The target was small ribosomal subunit protein mS41 from Mucorales.

Target sequence: MLAPVRSSLIRGVRYSHSAAVSNTIPTPRGQIQDVPSFLKAIGRECDELAGKFESWDQLFTTSSRVMKTDMGINTKQRKYILSWLQRYRNGIEPYAIATPGPKKK

Starting minibinder sequence: SAMEEMLEQMSMELILELGDAKSKGEADRILAKINMIVRASPAQAEEVLDDTHDVLKEAKAKNPKVAEHGLRIVRKMMAAQ

This is the structural model for those sequences.
């Protein structure tokens, strides 16, 4: 009887906060509960950088410039981490993106 | 803005790919896409070009001929700004 009125009924429940994603500190989810677990999950030896970040909040608020100048993180790891921070804000669960190199390891 | 955030994400991924480019042709295609982002977002242009330059400097150890080729192109893009 009321099917058409509520076909879209659930869309409001699925309303996302995508517009504010770049400025937010996301709530840790699932197996990712801290900086070491996040950096280990994304791979590329980023887990070795866990000691440079004192907190989850710091990880998500550290600028690209601070990562470069104060933490000494090289350009590839820096861009990889920053890209993953945005993906995580958008709801994507962390995983290691394969490197397109020769067969090493 | 949402557009600027999307362009920022695209540039990060392109810079990562550029660091692993294995041929001059591959580097050319990636740099062309980076240049499109630079043209589309003048506000990001300087930072994107600086990071592109830096990733190519880091790539010299693995692929010196490709990296030097890319550096010549990036320097021209920077001079055009």
């Amino acid at each position: 009887m009321l099917a058409p009125v509520r076909s879209s009924l659930i869309r409001g429940v699925r309303y996302s906060h995508s517009a504010a994603v770049s400025n937010t500190i996301p709530t840790p989810r699932g197996q990712i509960q801290d900086v070491p677990s996040f950096l280990k999950a994304i791979g590329r030896e980023c887990d070795e950088l866990a000691g440079k970040f004192e907190s989850w909040d710091q990880l998500f608020t550290t600028s690209s410039r601070v990562m470069k100048t104060d933490m000494g993180i090289n350009t590839k790891q820096r861009k990889y981490i920053l890209s993953w921070l945005q993906r995580y804000r958008n709801g994507i669960e962390p995983y290691a993106i394969a490197t397109p190199g020769p067969k090493k390891k | 803005s949402a557009m600027e955030e999307m362009l920022e994400q695209m540039s990060m991924e392109l810079i990562l790919e550029l660091g692993d480019a294995k041929s001059k042709g591959e580097a050319d295609r990636i740099l062309a896409k980076i240049n499109m982002i630079v043209r589309a977002s003048p506000a990001q242009a300087e930072e994107v070009l600086d990071d592109t330059h830096d990733v190519l400097k880091e790539a010299k150890a693995k692929n010196p001929k490709v990296a030097e080729h890319g550096l010549r192109i990036v320097r021209k893009m920077m001079a055009a700004q």

All structures and binding effects described here were inferred by computation, not observed in experiments.

The first design made V55W in binder helix 3, where Val55 rested against target Thr75 and Lys76. Relative to the starting sequence, the mutation seemed in the prediction to strongly disfavor complex formation. No reliable bound arrangement emerged. The indole ring was probably too large for a space that accommodated valine.

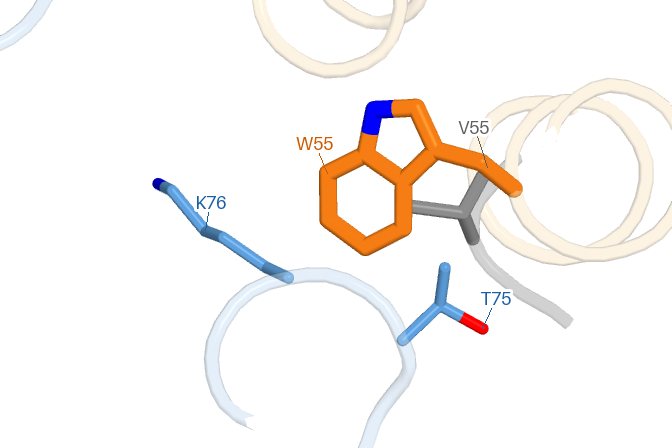
V55W beside target Thr75 and Lys76, with the old side chain in gray, the new one in orange and target residues in blue. Dashes in these pictures mark polar contacts in a single prediction; the text goes by what most predictions agree on, which may be fewer bonds.

I15R changed a helix 1 isoleucine that lay against target Lys79. With this mutation, predicted binding went down sharply. The binder could not be placed with confidence, perhaps because arginine brought a positive charge up to the lysine.

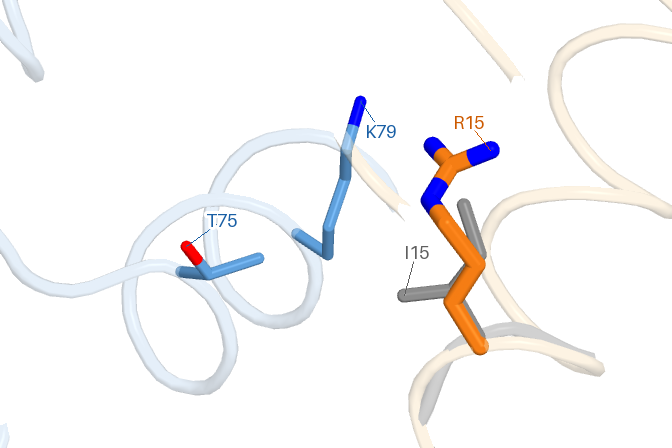
I15R overlaid on the earlier design's pose, near target Thr75 and Lys79.

D20E+V55E altered binder Asp20 in helix 1, which formed a salt bridge with target Lys76, and binder Val55, which touched target Thr75 and Lys76. The pair was predicted to bind far worse than the starting sequence. The modelled complex was too uncertain to separate the mutations, but adding acid near a lysine was evidently no guarantee of a fit.

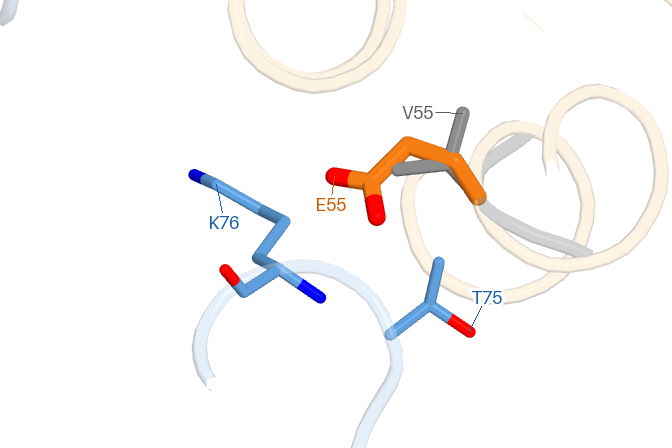
V55E superimposed on the earlier pose, with target Thr75 and Lys76.

E13W replaced a helix 1 glutamate that only grazed target Ser83 and Arg87. The variant was expected to bind more tightly than the starting sequence and became the current lead. Binder Trp13 lay against target Tyr80 and Ile97 and hydrogen-bonded to Ser83. Its ring plausibly covered nonpolar surface that glutamate had left unused.

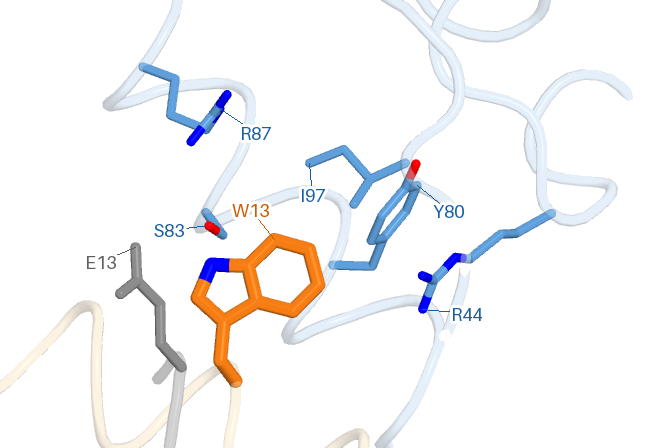
E13W among target Tyr80, Ser83, Arg87 and Ile97.

W13T+I15Q exchanged that tryptophan, along with the binder isoleucine beside target Lys79. Relative to the current lead, the pair appeared in the model to heavily disfavor complex formation. No dependable pose was found. Both mutations traded nonpolar surface for polar groups, and either could have been responsible.

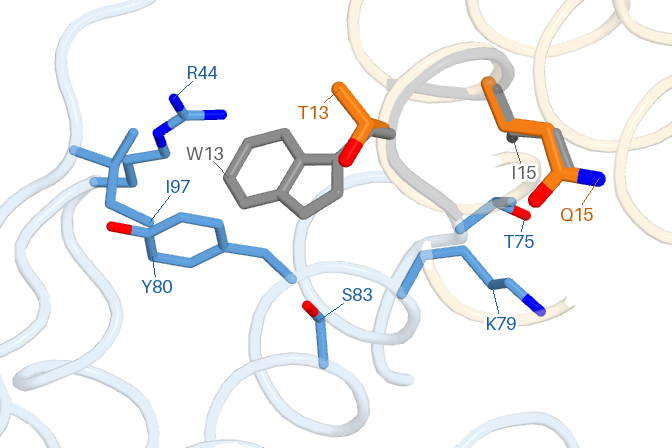
W13T+I15Q laid onto the earlier pose, near target Lys79, Tyr80, Ser83 and Ile97.

M12N+K22R changed binder Met12 in helix 1, which contacted target Lys79, Leu82 and Ser83, and binder Lys22, a loop residue without a steady partner. Predicted binding went up greatly, and both mutations joined Trp13 in the current lead. Asn12 hydrogen-bonded to target Lys79 while still touching Leu82, and Arg22 reached target Lys103. Binder Glu5 gained a hydrogen bond to target Ser22, while binder Gln9 and Trp13 lost theirs to Ser83. A short polar partner may have suited Lys79, though neither mutation was tested alone.

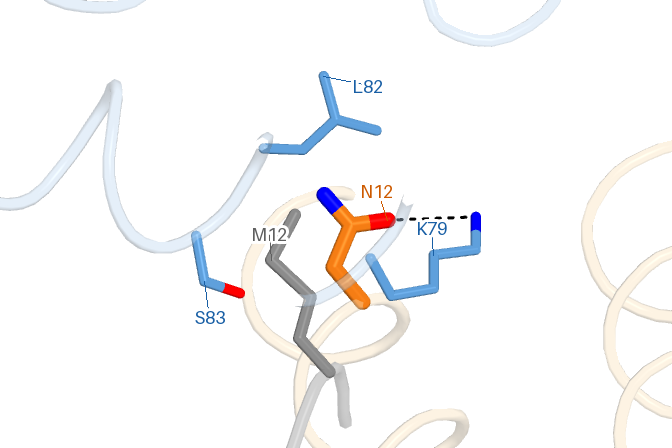
M12N with target Lys79, Leu82 and Ser83.

D54E+V55I enlarged neighbors in binder helix 3: Asp54, salt-bridged to target Lys68, and Val55, resting on target Thr75. The design was computed to bind worse than the current lead. Glu54 only brushed Lys68 and Thr75, Ile55 touched Thr75 and Lys76, and binder Arg22 left target Lys103. Since the bridge disappeared with the charge unchanged, side-chain length seemed to matter here.

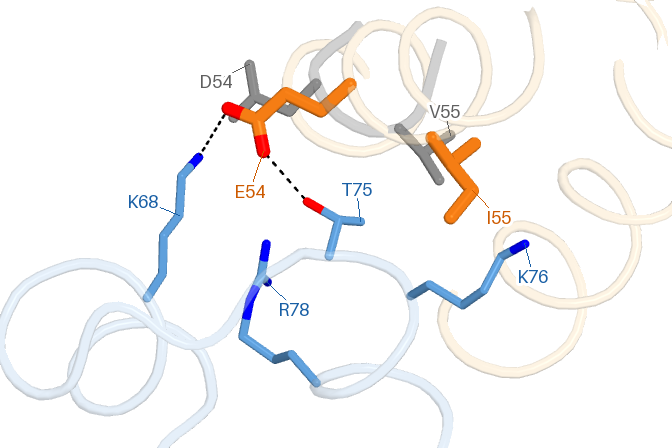
D54E+V55I facing target Lys68, Thr75, Lys76 and Arg78.

E47F+D51L removed acids from binder helix 3. Glu47 had scarcely reached target Ser64, whereas Asp51 formed salt bridges with target Lys68, Arg78 and Lys79. The variant was expected to bind much less tightly than the current lead, and it gave no credible complex. Leaving that basic cluster without its countercharge was the likeliest cause, although Phe47 could have contributed.

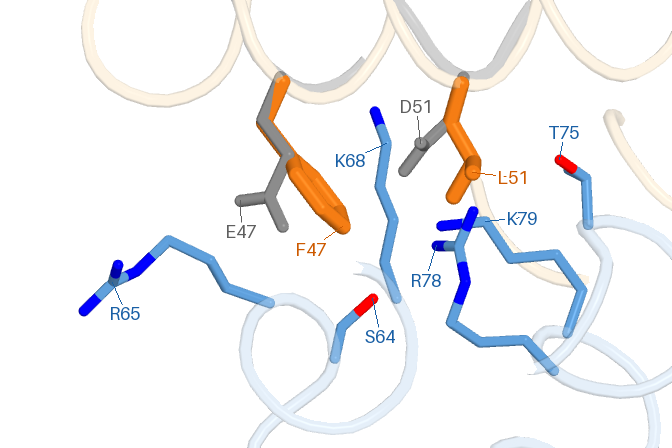
E47F+D51L on the earlier pose, with target Ser64, Lys68, Arg78 and Lys79.

E5R+R22G replaced binder Glu5 in helix 1, hydrogen-bonded to target Ser22, and binder Arg22, which leaned on target Lys103. In the prediction, complex formation seemed essentially unaffected, and the current lead was kept. Neither new residue held a steady contact, suggesting that the old interactions had contributed little.

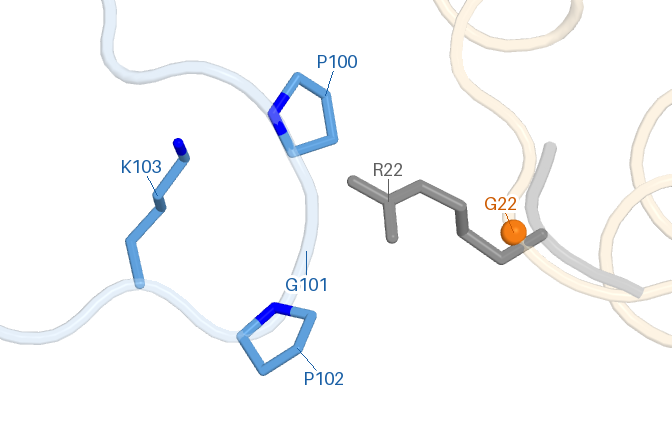
R22G beside the target loop from Pro100 to Lys103.

In D20M+E58T, binder Asp20 had paired with target Lys76 and touched Pro100. Binder Glu58, in helix 3, had lain against target Asn74 and Thr75, hydrogen-bonding to the latter's side chain and backbone. With both replaced, predicted binding went down. Met20 touched target Thr99, and Thr58 hardly reached Lys76. Binder Asp54 traded its Lys68 bridge for a hydrogen bond to Thr75, among other shifts. Losing negative charge near Lys76 was a plausible cost.

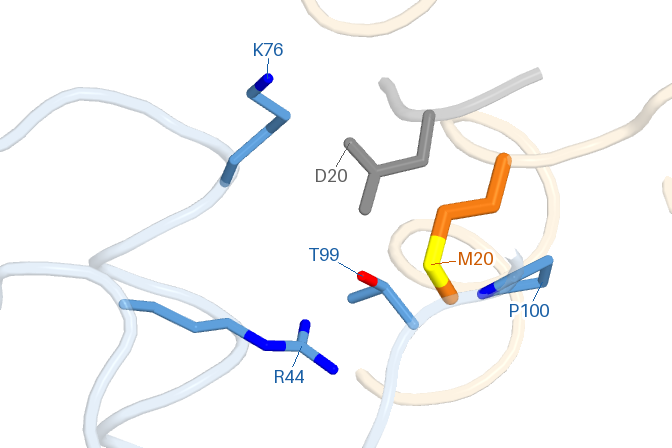
D20M with target Arg44, Lys76, Thr99 and Pro100.

L16D+V55H changed binder Leu16 in helix 1, which sat against target Lys76 and Tyr80, and binder Val55, next to target Thr75. The pair was predicted to bind far worse than the current lead. Yet Asp16 kept the Tyr80 contact and formed a salt bridge with target Arg44, and His55 hydrogen-bonded to the Lys76 backbone. These bonds may not have repaid the cost of stripping water from polar groups at formerly nonpolar positions.

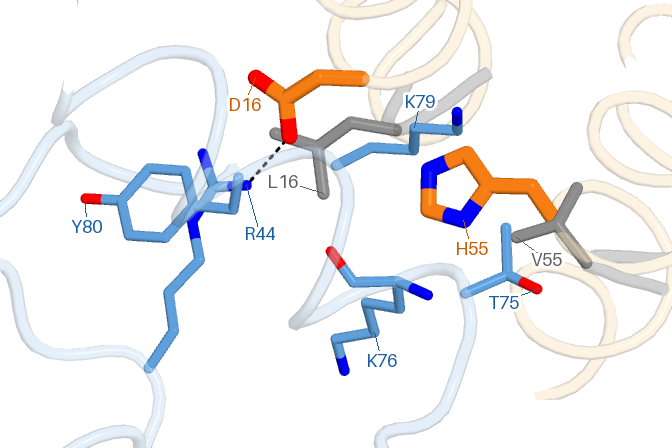
L16D+V55H near target Arg44, Thr75, Lys76 and Tyr80.

I15M put a flexible chain in place of the branched binder residue against target Lys79. The variant was expected to bind less tightly than the current lead. Met15 still touched Lys79, and binder Leu16 now did too, so the contacts did not explain the loss.

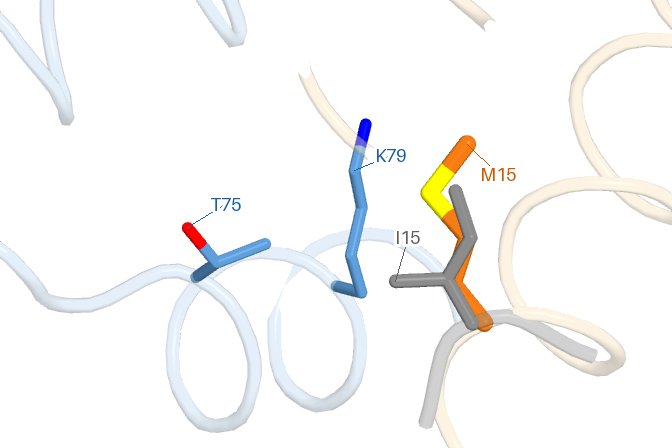
I15M beside target Thr75 and Lys79.

N12Y+D20E altered binder Asn12, which hydrogen-bonded to target Lys79 and touched Leu82, and binder Asp20, which engaged target Lys76 and Pro100. As modelled, the pair seemed to strongly disfavor complex formation. Tyr12 spread over target Lys79, Leu82 and Ser83 without the hydrogen bond, while Glu20 kept the salt bridge but lost Pro100. Binder Glu5 and Arg22 also lost their partners. The larger side chains may have disturbed how helix 1 was seated.

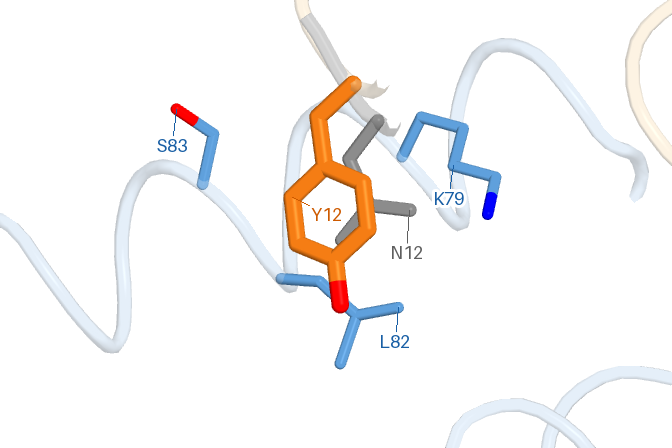
N12Y with target Lys79, Leu82 and Ser83.

W13T+D51L replaced binder Trp13, then lying on target Ser83 and Ile97, and binder Asp51, the partner of target Lys68, Arg78 and Lys79. Computed binding fell steeply, and no trustworthy pose remained. Each mutation had appeared in an earlier pair with a large loss, but neither had been isolated. The missing Asp51 salt bridges again offered the simplest explanation.

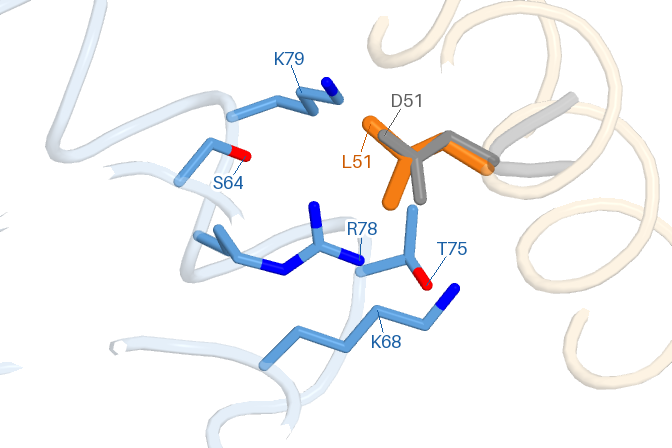
D51L overlaid on the earlier pose, facing target Lys68, Arg78 and Lys79.

V55E+K62I changed binder helix 3 at Val55, which touched target Thr75, and at Lys62, whose charge lay close to that of target Lys76. The design was predicted to bind worse than the current lead. Glu55 nevertheless gained a salt bridge and a backbone hydrogen bond with Lys76. Ile62 made no lasting contact, and binder Glu5 lost target Ser22. Partly burying a carboxylate may have cost more than the improved charge pairing returned.

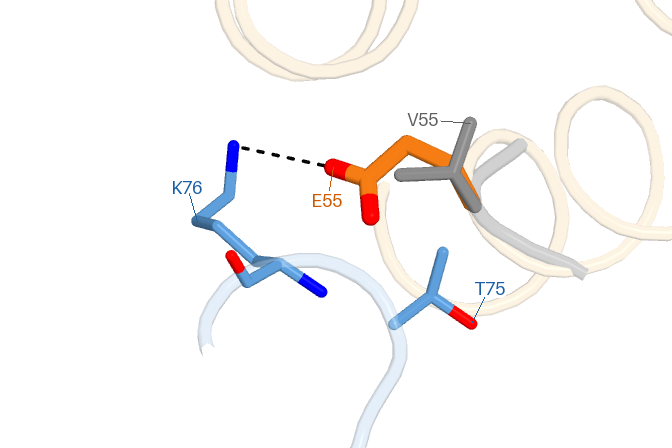
V55E next to target Thr75 and Lys76.

N12Y+R22K exchanged binder Asn12, the hydrogen-bond partner of target Lys79, and restored lysine where binder Arg22 touched target Lys103. The variant was expected to bind less tightly than the current lead. Tyr12 made the same contacts as the original methionine, and Lys22 found no steady partner. Because Arg22 had seemed dispensable in E5R+R22G, the tyrosine was the likelier cause.

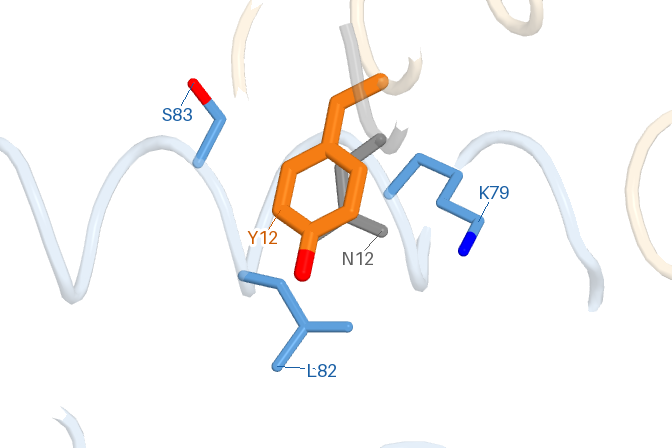
N12Y shown against target Lys79, Leu82 and Ser83.

E5H+L16V changed binder Glu5, hydrogen-bonded to target Ser22, and binder Leu16, in contact with target Lys76 and Tyr80. The pair seemed in the prediction to favor complex formation and was carried into the current lead. His5 nestled against target Val21 and Ser22, with hydrogen bonds to the Ser22 backbone and Gln86. Val16 lay on target Lys79 and Tyr80. Target Lys76 now packed against binder Asp20 and was no longer near binder Lys62. The gain could have come from the histidine's contacts, a closer fit around valine, or both.

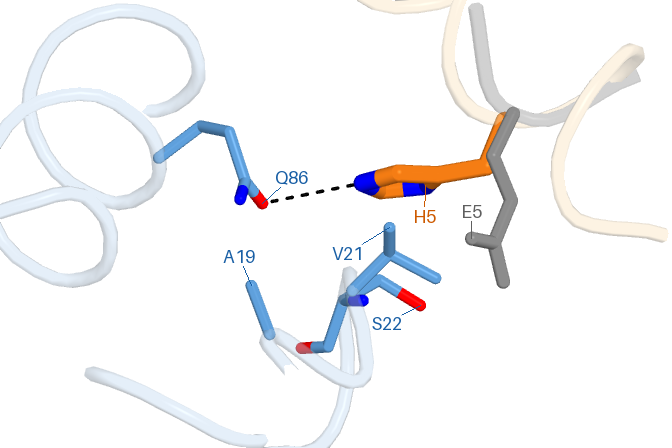
E5H among target Ala19, Val21, Ser22 and Gln86.

N12D+E58T altered binder Asn12, hydrogen-bonded to target Lys79, and binder Glu58, which touched target Asn74 and hydrogen-bonded to Thr75 and the Lys76 backbone. Predicted binding stayed about level, and the current lead was retained. Asp12 formed a salt bridge with Lys79, while Thr58 had no stable contact. Binder Asp54 again swapped its bridge to target Lys68 for a hydrogen bond to Thr75. Either the new bridge offset the losses, or Glu58 mattered less than its contacts implied.

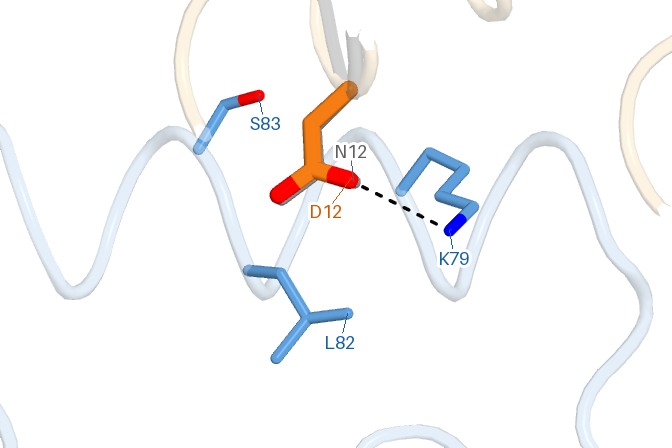
N12D beside target Lys79, Leu82 and Ser83.

W13Q+R22N replaced binder Trp13, against target Tyr80 and Ile97, and binder Arg22, now against target Pro100. The variant was expected to bind about as well as the current lead and was not carried forward. Gln13 only skimmed target Ser83 and Arg87, as Asn22 did Pro100 and Gly101. Binder Gln9 gained a hydrogen bond to the Ser83 backbone, which may have compensated, but the contacts did not fully explain why tryptophan could now be spared.

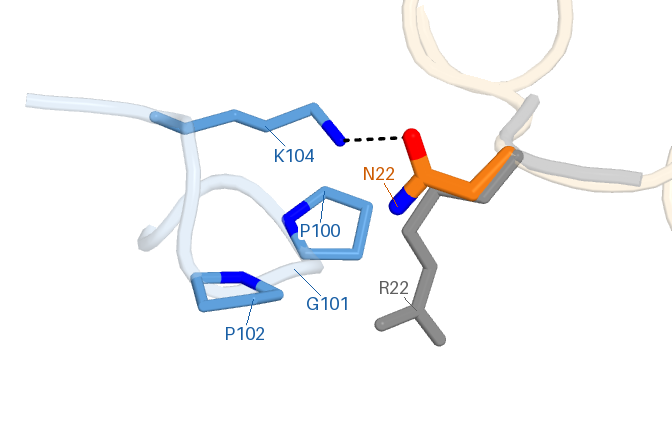
R22N near target Pro100, Gly101, Pro102 and Lys104.

The best design overall carried E5H+M12N+E13W+L16V+K22R. It was predicted to bind far better than the starting sequence, with a confidently modelled interface.

Final sequence: SAMEHMLEQMSNWLIVELGDARSKGEADRILAKINMIVRASPAQAEEVLDDTHDVLKEAKAKNPKVAEHGLRIVRKMMAAQ

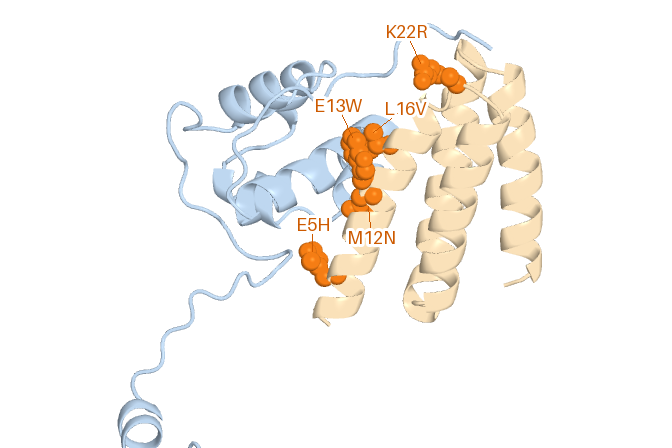
The whole final complex, with the target in pale blue, the binder in pale orange and side chains that differ from the start as orange spheres.

The predictions favored a binder that met this basic target surface with short acidic side chains. Binder Asp51 paired with target Arg78 and Lys79, Asp54 with target Lys68, and Asp20 with target Arg44 and Lys76. Every design that replaced one of them fared worse, even with glutamate, although each also carried another mutation. Binder Glu58 engaged target Asn74 to Lys76 but was replaceable in one combination.

Between the charges, the predictions favored compact, branched nonpolar residues: binder Ile15 on target Lys79, Val16 on target Lys79 and Tyr80, and Val55 on target Thr75 and Lys76. The best-ranked designs also had asparagine or aspartate at binder position 12, facing target Lys79, and histidine at position 5, reaching target Ser22 and Gln86. Binder Trp13 helped when introduced, though a later design tolerated glutamine, and loop position 22 accepted several residues.

The predictions argued most directly against arginine or methionine at binder position 15 and tryptophan at 55. Paired mutations also cautioned against tyrosine at 12, threonine at 13, aspartate at 16, leucine at 51 and polar residues at 55, even where the model showed a new salt bridge or hydrogen bond.